The antibody variable fragment discussed here covers a patch of Sm protein F from Vairimorpha that is made mostly of β-strands, with some loop at the edges. Hydrophobic side chains lie beside acidic and other polar ones on this surface. All structures and binding effects below come from computation, and none has been measured.

Target sequence, possibly a single domain of the protein: MNTVQTENPKQFLNRLINKKIRIFLKWGQYYEGVLIEFDKYFNFVLSECKEYDNEFINEMGSIFIRCNNVKTVQEILDL

Starting antibody: VH: EVQLQQSGAELVKAGASVKLSCPASGLTDNALPWHWVKQRPEQGLEWIGRILPVLDIAKFDPKFQGKATITADTSSNTAYLQLSSLTSEDTAVYYCARDYNTYIAYWGQGTTLTVSS VL: DIQMTQSSSSFSVSLGDRVTITCKATEDTNNFLAWYQQKPGSAPRLLISGGSRLATGVPSRFSGSGSGKDYTLSITSLQTEDVATYYCQQSYKLPVTFGGGTKLEIK

Here is the predicted structure of the unmutated complex.
Amino acid sequence: MNTVQTENPKQFLNRLINKKIRIFLKWGQYYEGVLIEFDKYFNFVLSECKEYDNEFINEMGSIFIRCNNVKTVQEILDL
Amino acid sequence: EVQLQQSGAELVKAGASVKLSCPASGLTDNALPWHWVKQRPEQGLEWIGRILPVLDIAKFDPKFQGKATITADTSSNTAYLQLSSLTSEDTAVYYCARDYNTYIAYWGQGTTLTVSS
Amino acid sequence: DIQMTQSSSSFSVSLGDRVTITCKATEDTNNFLAWYQQKPGSAPRLLISGGSRLATGVPSRFSGSGSGKDYTLSITSLQTEDVATYYCQQSYKLPVTFGGGTKLEIK
């Protein structure tokens, strides 16, 4: 009987396929977009992306984000 | 303007393999999926699979596992569909297609494959 | 797999009619639902994305509605060029699946 389980990174990301997420880069900028796919190295493809540095900068369409640039990944909840 | 210009019609003997190509022009985005879709004469649309070209991840409908291989060449903006061990059931029009955002938006004109005995 | 069922395989219609085509999914598609028009000898054409967003260049007489498992494509004041086969499609979960199609035919 399990009362609490933590997700490993792969389980976390699999659950977020086709959901809106936020990816913070190591230098402080972040993207918000729909997670299309990720690979075993945790490189990402997002679509419908917006770029932020504290405030909105630009719409980016789709982007490929290398794992080396990623600091954190967050789920965006709409409610 | 995005255009997908598929390779021409093929007549191929049963048991052979074929490789269809789908060069694209006008793409502003090279990371989103390519799709291949099958349509048998007077039938509906069947999704074969997709590839994300930069990640190099191909995924297929289970019905096409072992039948179809999808590859892409990012330097030429071209996707490929290879079909092996052809039978009469493979006679169809094959469409390549490309996502815009999260949905399939750009379609090639289709390639007719006829498999003869 | 998410199965997509369109309620009718064909409709007999008259010019000027209001036509409604329904699509039911076996699981919630979370609005990853598109509608396509296909004429004989041609590739499918995107009409509606996200369940309700009209694609560029598509006449405003087309509209999409619905959410979750149940989606509807509506055509107001049917025109001759609207005679075609219409497919719904979900892309929320792989494999991507299409409905069986609904063909419009003039009476």
């Amino acid at each position: 009987m399990n009362t609490v389980q933590t997700e490993n990174p792969k389980q976390f990301l699999n659950r977020l396929i086709n959901k809106k997420i936020r990816i913070f880069l190591k230098w402080g900028q972040y993207y918000e977009g729909v997670l299309i796919e990720f690979d075993k190295y945790f490189n990402f493809v997002l679509s419908e992306c917006k770029e932020y540095d504290n405030e909105f900068i630009n719409e980016m369409g789709s982007i490929f984000i290398r794992c080396n640039n990623v600091k954190t990944v967050q789920e965006i909840l709409d409610l | 303007e995005v255009q997908l210009q598929q390779s021409g019609a093929e007549l191929v003997k049963a048991g052979a393999s074929v490789k269809l190509s789908c060069p694209a022009s006008g793409l502003t985005d090279n990371a989103l999926p390519w799709h291949w879709v099958k349509q048998r004469p007077e039938q509906g649309l069947e999704w074969i699979g997709r590839i994300l070209p930069v990640l190099d991840i191909a995924k297929f409908d289970p019905k096409f596992q072992g039948k179809a291989t999808i590859t892409a060449d990012t330097s030429s903006n071209t996707a490929y569909l290879q079909l092996s061990s052809l039978t009469s059931e493979d006679t169809a029009v094959y469409y390549c297609a490309r996502d815009y955002n999260t949905y399939i938006a750009y379609w090639g004109q289709g390639t007719t494959l006829t498999v003869s005995s | 797999d998410i199965q997509m069922t369109q309620s009718s395989s064909s409709f007999s219609v008259s010019l000027g009619d209001r036509v409604t085509i329904t699509c039911k999914a076996t699981e919630d598609t979370n609005n990853f639902l598109a509608w396509y028009q296909q004429k004989p000898g041609s590739a499918p054409r995107l009409l509606i994305s996200g369940g309700s967003r009209l694609a560029t260049g598509v006449p405003s007489r087309f509209s999409g509605s619905g959410s979750g498992k149940d989606y509807t494509l509506s055509i107001t004041s049917l025109q001759t060029e609207d005679v075609a086969t219409y497919y719904c499609q979900q892309s929320y979960k792989l494999p991507v699946t299409f409905g069986g199609g609904t063909k419009l035919e003039i009476k």

Numbering is sequential along each chain. Antibody residues are marked heavy or light, and unmarked residues belong to the target. In the starting model, CDR-H2 lies over E37, V45 and F64, CDR-H1 reaches I36 and S62, CDR-H3 meets V34 and E48, and the light chain contacts N18 and K19. Each mutant is built on, and compared with, the best design so far, called the template.

Heavy L32Q + L55Y is predicted to be strongly deleterious. In the template, heavy L32 rests against S62, while heavy L55 lies among E37, F38, D39, N43, V45 and F64. The mutant cannot be placed reliably on the target, so its contacts are unknown. Tyrosine may be too large or polar for the leucine's site, but the two mutations cannot be judged separately.

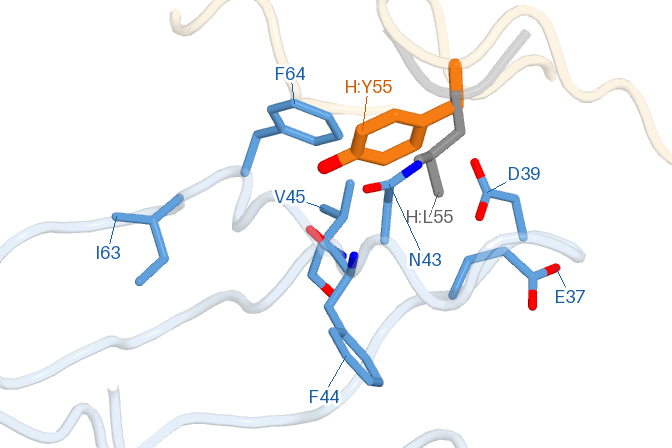
Heavy L55Y laid onto the template's pose near target E37, D39, N43, F44, V45, I63 and F64, with the old side chain gray, the new one orange and target residues blue. These views use one predicted model apiece and draw its polar contacts as dashes; only those that persist from model to model count as bonds in the text.

With heavy I57F + N101F, predicted affinity decreases sharply. Heavy I57 originally packs against E37 and D39, and heavy N101 against E48. No dependable binding mode emerges for the mutant. Both mutations put a bulky ring beside acidic side chains, which could be a poor match in shape or polarity.

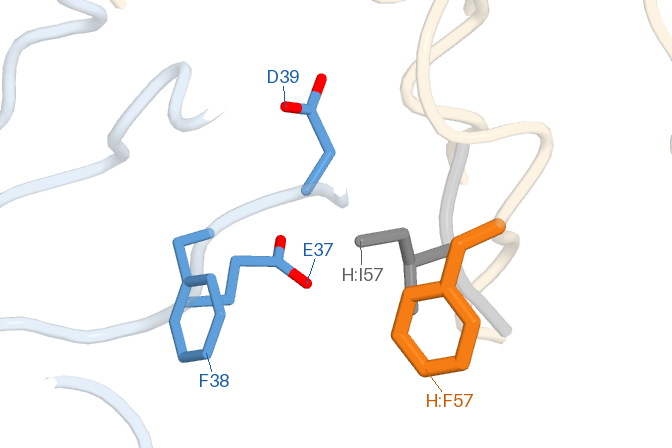
Heavy I57F with target E37, F38 and D39.

Predicted binding is much weaker for heavy L32E + L52R. The leucines being replaced contact S62 (heavy L32) and E37 and V45 (heavy L52), and the model finds no convincing placement without them. Although arginine could in principle pair with E37, heavy R50 and K59 already do, and a charge next to V45 may be costly to shield from water.

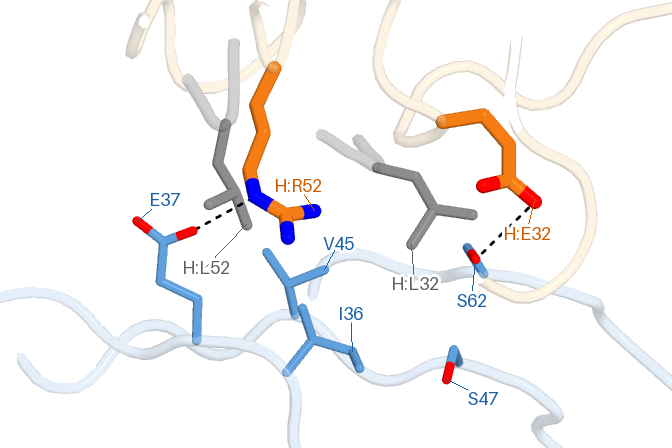
Heavy L52R and L32E with target I36, E37, V45, S47 and S62.

Heavy D29N + R50L comes out far behind in the prediction. In the template, heavy D29 hydrogen-bonds to S62 and heavy R50 forms a salt bridge with E37. The mutant's position on the target is uncertain. Asparagine can still hydrogen-bond, whereas leucine cannot pair with a carboxylate, so the salt bridge is the likelier loss, though it is not tested alone.

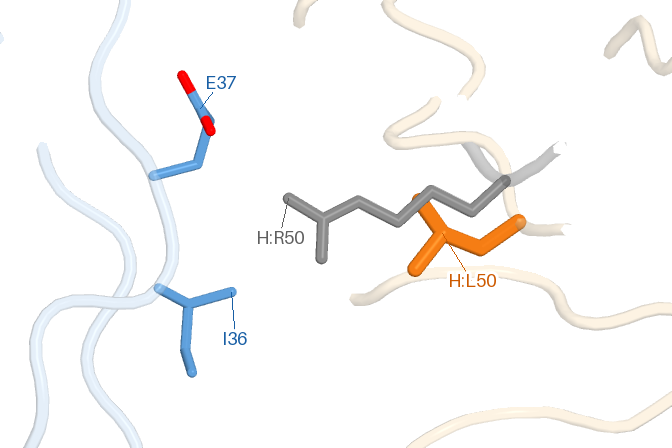
Heavy R50L with target I36 and E37.

For heavy N101R + light Y92Q, predicted affinity decreases. Heavy R101 keeps the packing against E48 and adds a backbone hydrogen bond to S47, but forms no salt bridge. Light Y92 had packed against N18 and hydrogen-bonded to K19, and glutamine retains only its backbone bond to N18. The lost tyrosine contacts may outweigh the heavy-chain gain.

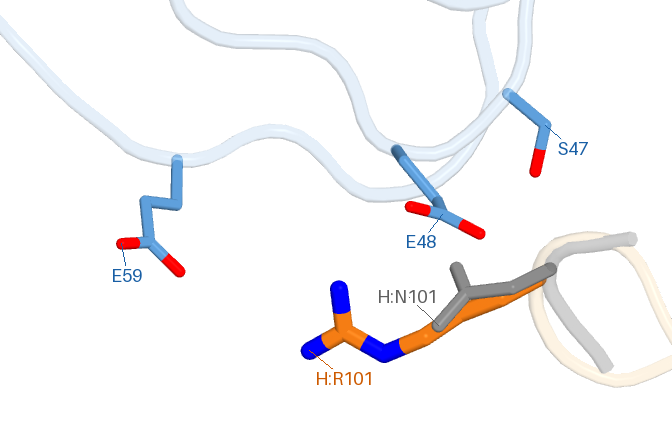
Heavy N101R with target S47, E48 and E59.

Heavy P33R + light Y92Q is predicted to be neutral. Like the proline, heavy R33 packs against I36, and it adds hydrogen bonds to N18 and the I36 backbone. Light Q92 now has no persistent contact. The neighbors also shift: heavy L52 gains I36, heavy T102 gains N18, heavy V54 trades F64 for V45, heavy A31 leaves V45 and heavy L55 leaves N43. The arginine's bonds plausibly offset the missing tyrosine, and the template stays unchanged.

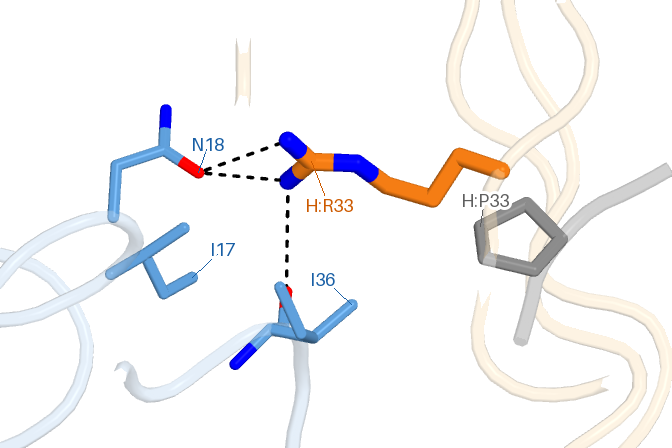
Heavy P33R with target I17, N18 and I36.

A large decrease in predicted affinity follows heavy L32N + L55V. There is no trustworthy model of this complex. Valine is shorter than leucine and may not span the site from E37 to F64, although asparagine's effect beside S62 could also contribute.

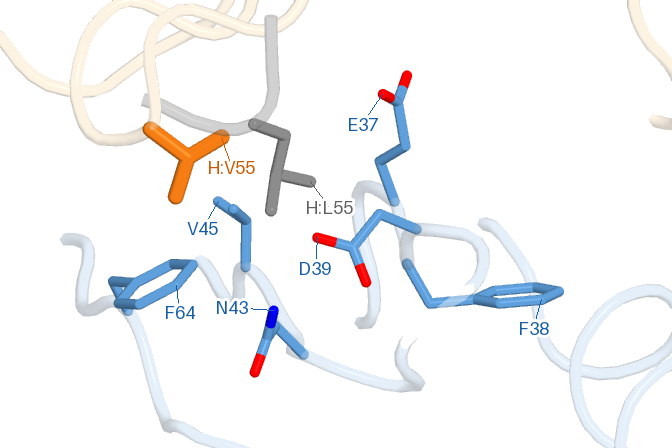
Heavy L55V with target E37, F38, D39, N43, V45 and F64.

Heavy A31S + L32F leaves predicted binding far weaker. In the template these positions touch V45 and S62 respectively, and the mutant settles into no clear orientation. A hydroxyl beside a hydrophobic valine, or a rigid ring beside the small serine, could be responsible.

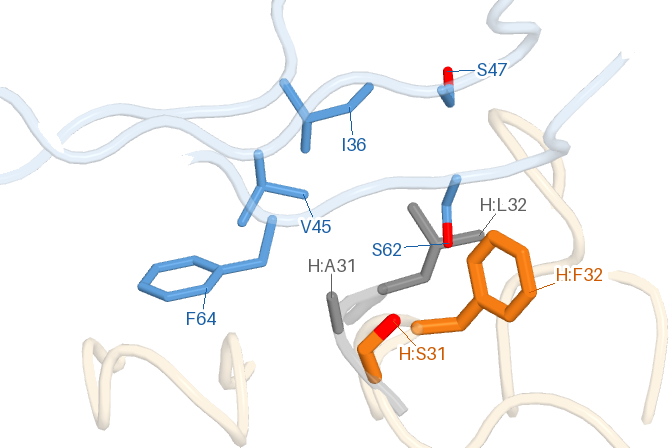
Heavy A31S and L32F laid onto the template's pose, with target I36, V45, S47, S62 and F64.

The combination heavy L32F + L52H is predicted to be highly deleterious. Again, no reliable complex is available to inspect. Histidine is flatter and more polar than heavy L52 and may fit poorly against E37 and V45. However, heavy L32F is shared with the previous mutant and could account for both results.

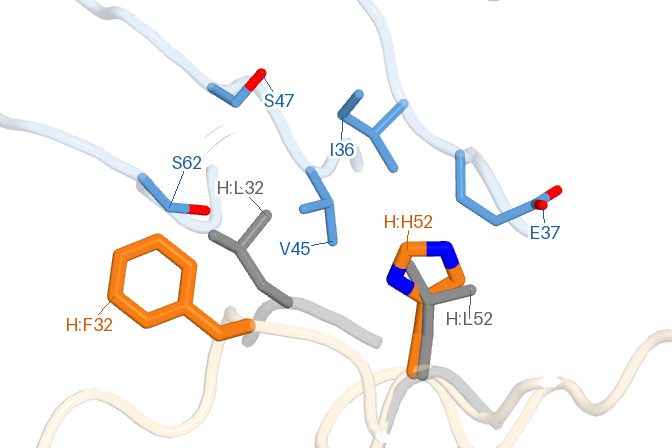
Heavy L52H and L32F with target I36, E37, V45, S47 and S62.

Heavy L55F + light Y92R comes out behind in the prediction. Heavy F55 preserves the leucine's contacts and also reaches F44, so a ring can be accommodated here. Light R92 loses the tyrosine's hydrogen bonds and brings a positive charge close to K19, while light F32 loses its packing against N18. Charge repulsion and the loosened hold on N18 are plausible causes, leaving the effect of heavy L55F itself unresolved.

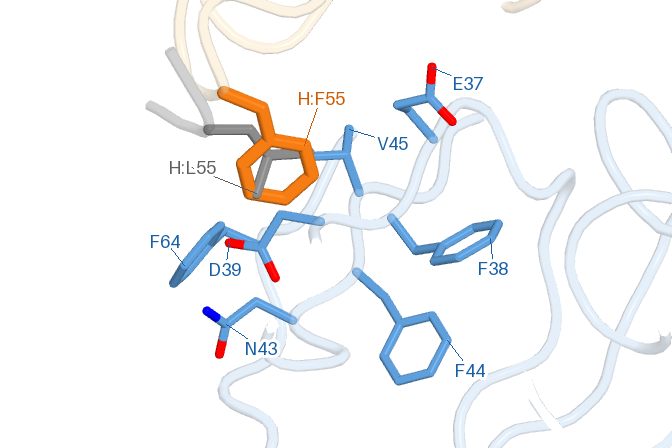
Heavy L55F with target E37, F38, D39, N43, F44, V45 and F64.

With heavy D29S + L32Q, predicted affinity increases greatly. Heavy S29 only grazes S62, where aspartate had made a hydrogen bond, and heavy Q32 packs against S62 as leucine did. The clearer gains are elsewhere: heavy N101 hydrogen-bonds to the E48 backbone, and light R53 forms a salt bridge with E48. Heavy A31 moves from V45 to S62, heavy P33 leaves I36 and heavy L55 leaves N43.

This suggests a small repositioning that engages E48 better, perhaps helped by removing a negative charge near an acidic surface. Neither mutation can take the credit alone. Since heavy L32Q also appeared in the first mutant, that large decrease probably reflects heavy L55Y or the retained heavy D29. Heavy D29S + L32Q becomes the template.

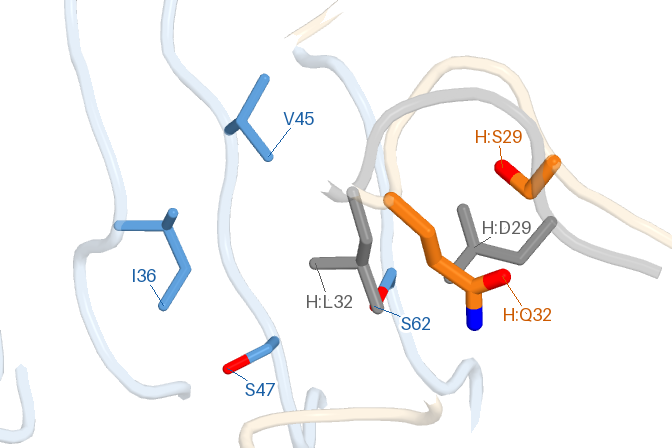
Heavy L32Q and D29S with target I36, V45, S47 and S62.

On this template, heavy L52E + V54A makes predicted binding much weaker. Heavy L52 had covered E37 and V45, and heavy V54 had packed against F64. The mutant has no well-defined placement. Glutamate would face the like charge of E37, and alanine offers F64 less hydrophobic surface, so either could be at fault.

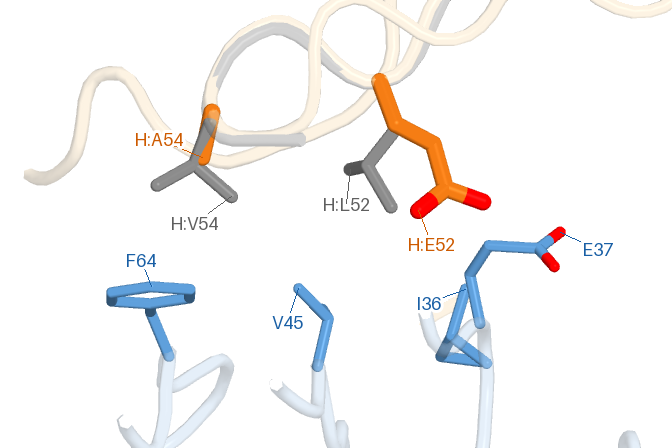
Heavy L52E and V54A laid onto the template's pose, with target I36, E37, V45 and F64.

Heavy L52G + light K93D falls far behind in the prediction. Glycine removes the side chain that covers E37 and V45, whereas light K93 only brushes N18 in the template. The new contacts cannot be modelled with confidence. Heavy L52G is the stronger suspect, consistent with the other replacements of this leucine, but the charge reversal may matter too.

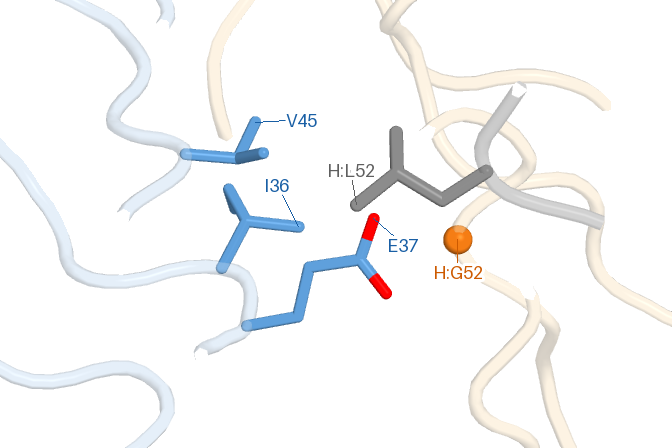
Heavy L52G with target I36, E37 and V45.

Light F32H + Y92D is predicted to be deleterious. Light H32 keeps the phenylalanine's contact with N18 but loses V34. Light D92 keeps only the backbone bond to N18 and does not pair with K19, despite its opposite charge. Heavy N101 shifts its hydrogen bond from the E48 backbone to S47, and the salt bridge from light R53 to E48 disappears. The original aromatic pair may help hold the light chain in position.

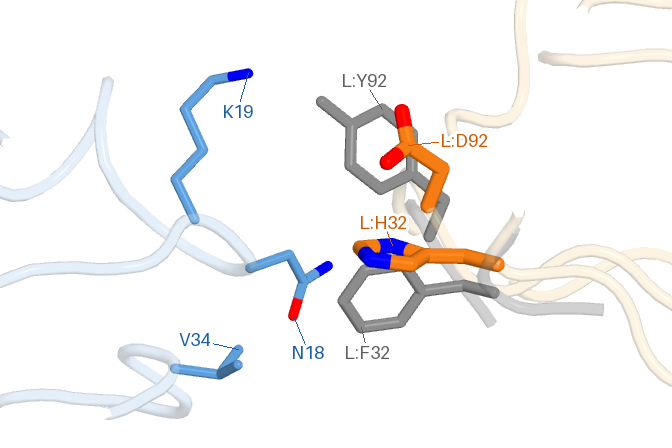
Light Y92D and F32H with target N18, K19 and V34.

For heavy A31V + light L94T, predicted binding is stronger. Heavy A31 touches S62 and I63 in the template, while valine touches S62 and F64, plausibly adding hydrophobic packing against the ring. Light position 94 has no lasting target contact before or after, so contacts explain no contribution from it, though an indirect effect is possible. Both mutations are carried forward.

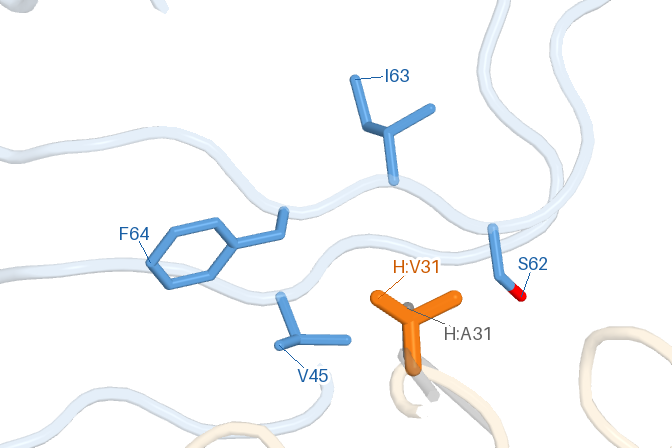
Heavy A31V with target V45, S62, I63 and F64.

The best design overall carries heavy D29S + A31V + L32Q + light L94T, and its predicted binding is much stronger than that of the starting antibody. Its interface is modelled with confidence, with heavy Q32 hydrogen-bonding to S62 and heavy T102 to S47 and E48.

Final antibody: VH: EVQLQQSGAELVKAGASVKLSCPASGLTSNVQPWHWVKQRPEQGLEWIGRILPVLDIAKFDPKFQGKATITADTSSNTAYLQLSSLTSEDTAVYYCARDYNTYIAYWGQGTTLTVSS VL: DIQMTQSSSSFSVSLGDRVTITCKATEDTNNFLAWYQQKPGSAPRLLISGGSRLATGVPSRFSGSGSGKDYTLSITSLQTEDVATYYCQQSYKTPVTFGGGTKLEIK

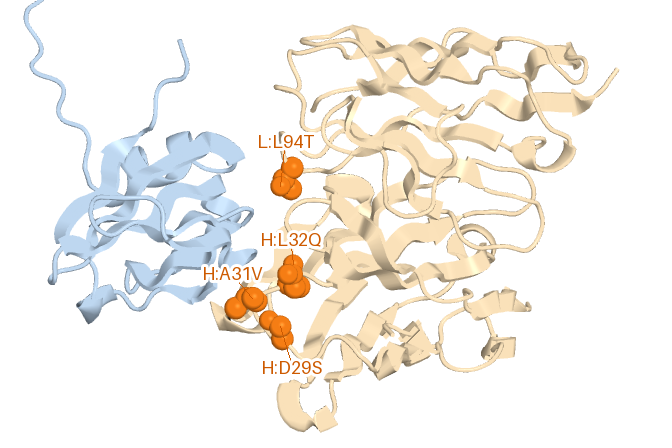
The whole final complex, with the target pale blue, the antibody pale orange and side chains that differ from the start as orange spheres.

Because every mutant pairs two mutations, preferences at single positions remain inferences. The predictions favor aliphatic side chains over the strands around V45 and F64, supplied by heavy V31, L52, V54 and L55, with heavy I57 alongside. They favor positive partners for the nearby acids: heavy R50 and K59 for E37, and light R53 for E48, supported by hydrogen bonds from heavy N101 and T102. Near S62, the favored combination is a small neutral serine at heavy 29 with glutamine at heavy 32. Around N18 and K19, it is aromatic light F32 and Y92, with backbone bonds from light S91 and Y92.

The predictions argue against charged, polar or absent side chains at heavy 52, valine or tyrosine at heavy 55, and phenylalanine at heavy 32 or at heavy 57 and 101 together. They also disfavor giving up the heavy R50 salt bridge, placing a positive charge beside K19, or replacing light Y92 without compensating contacts elsewhere.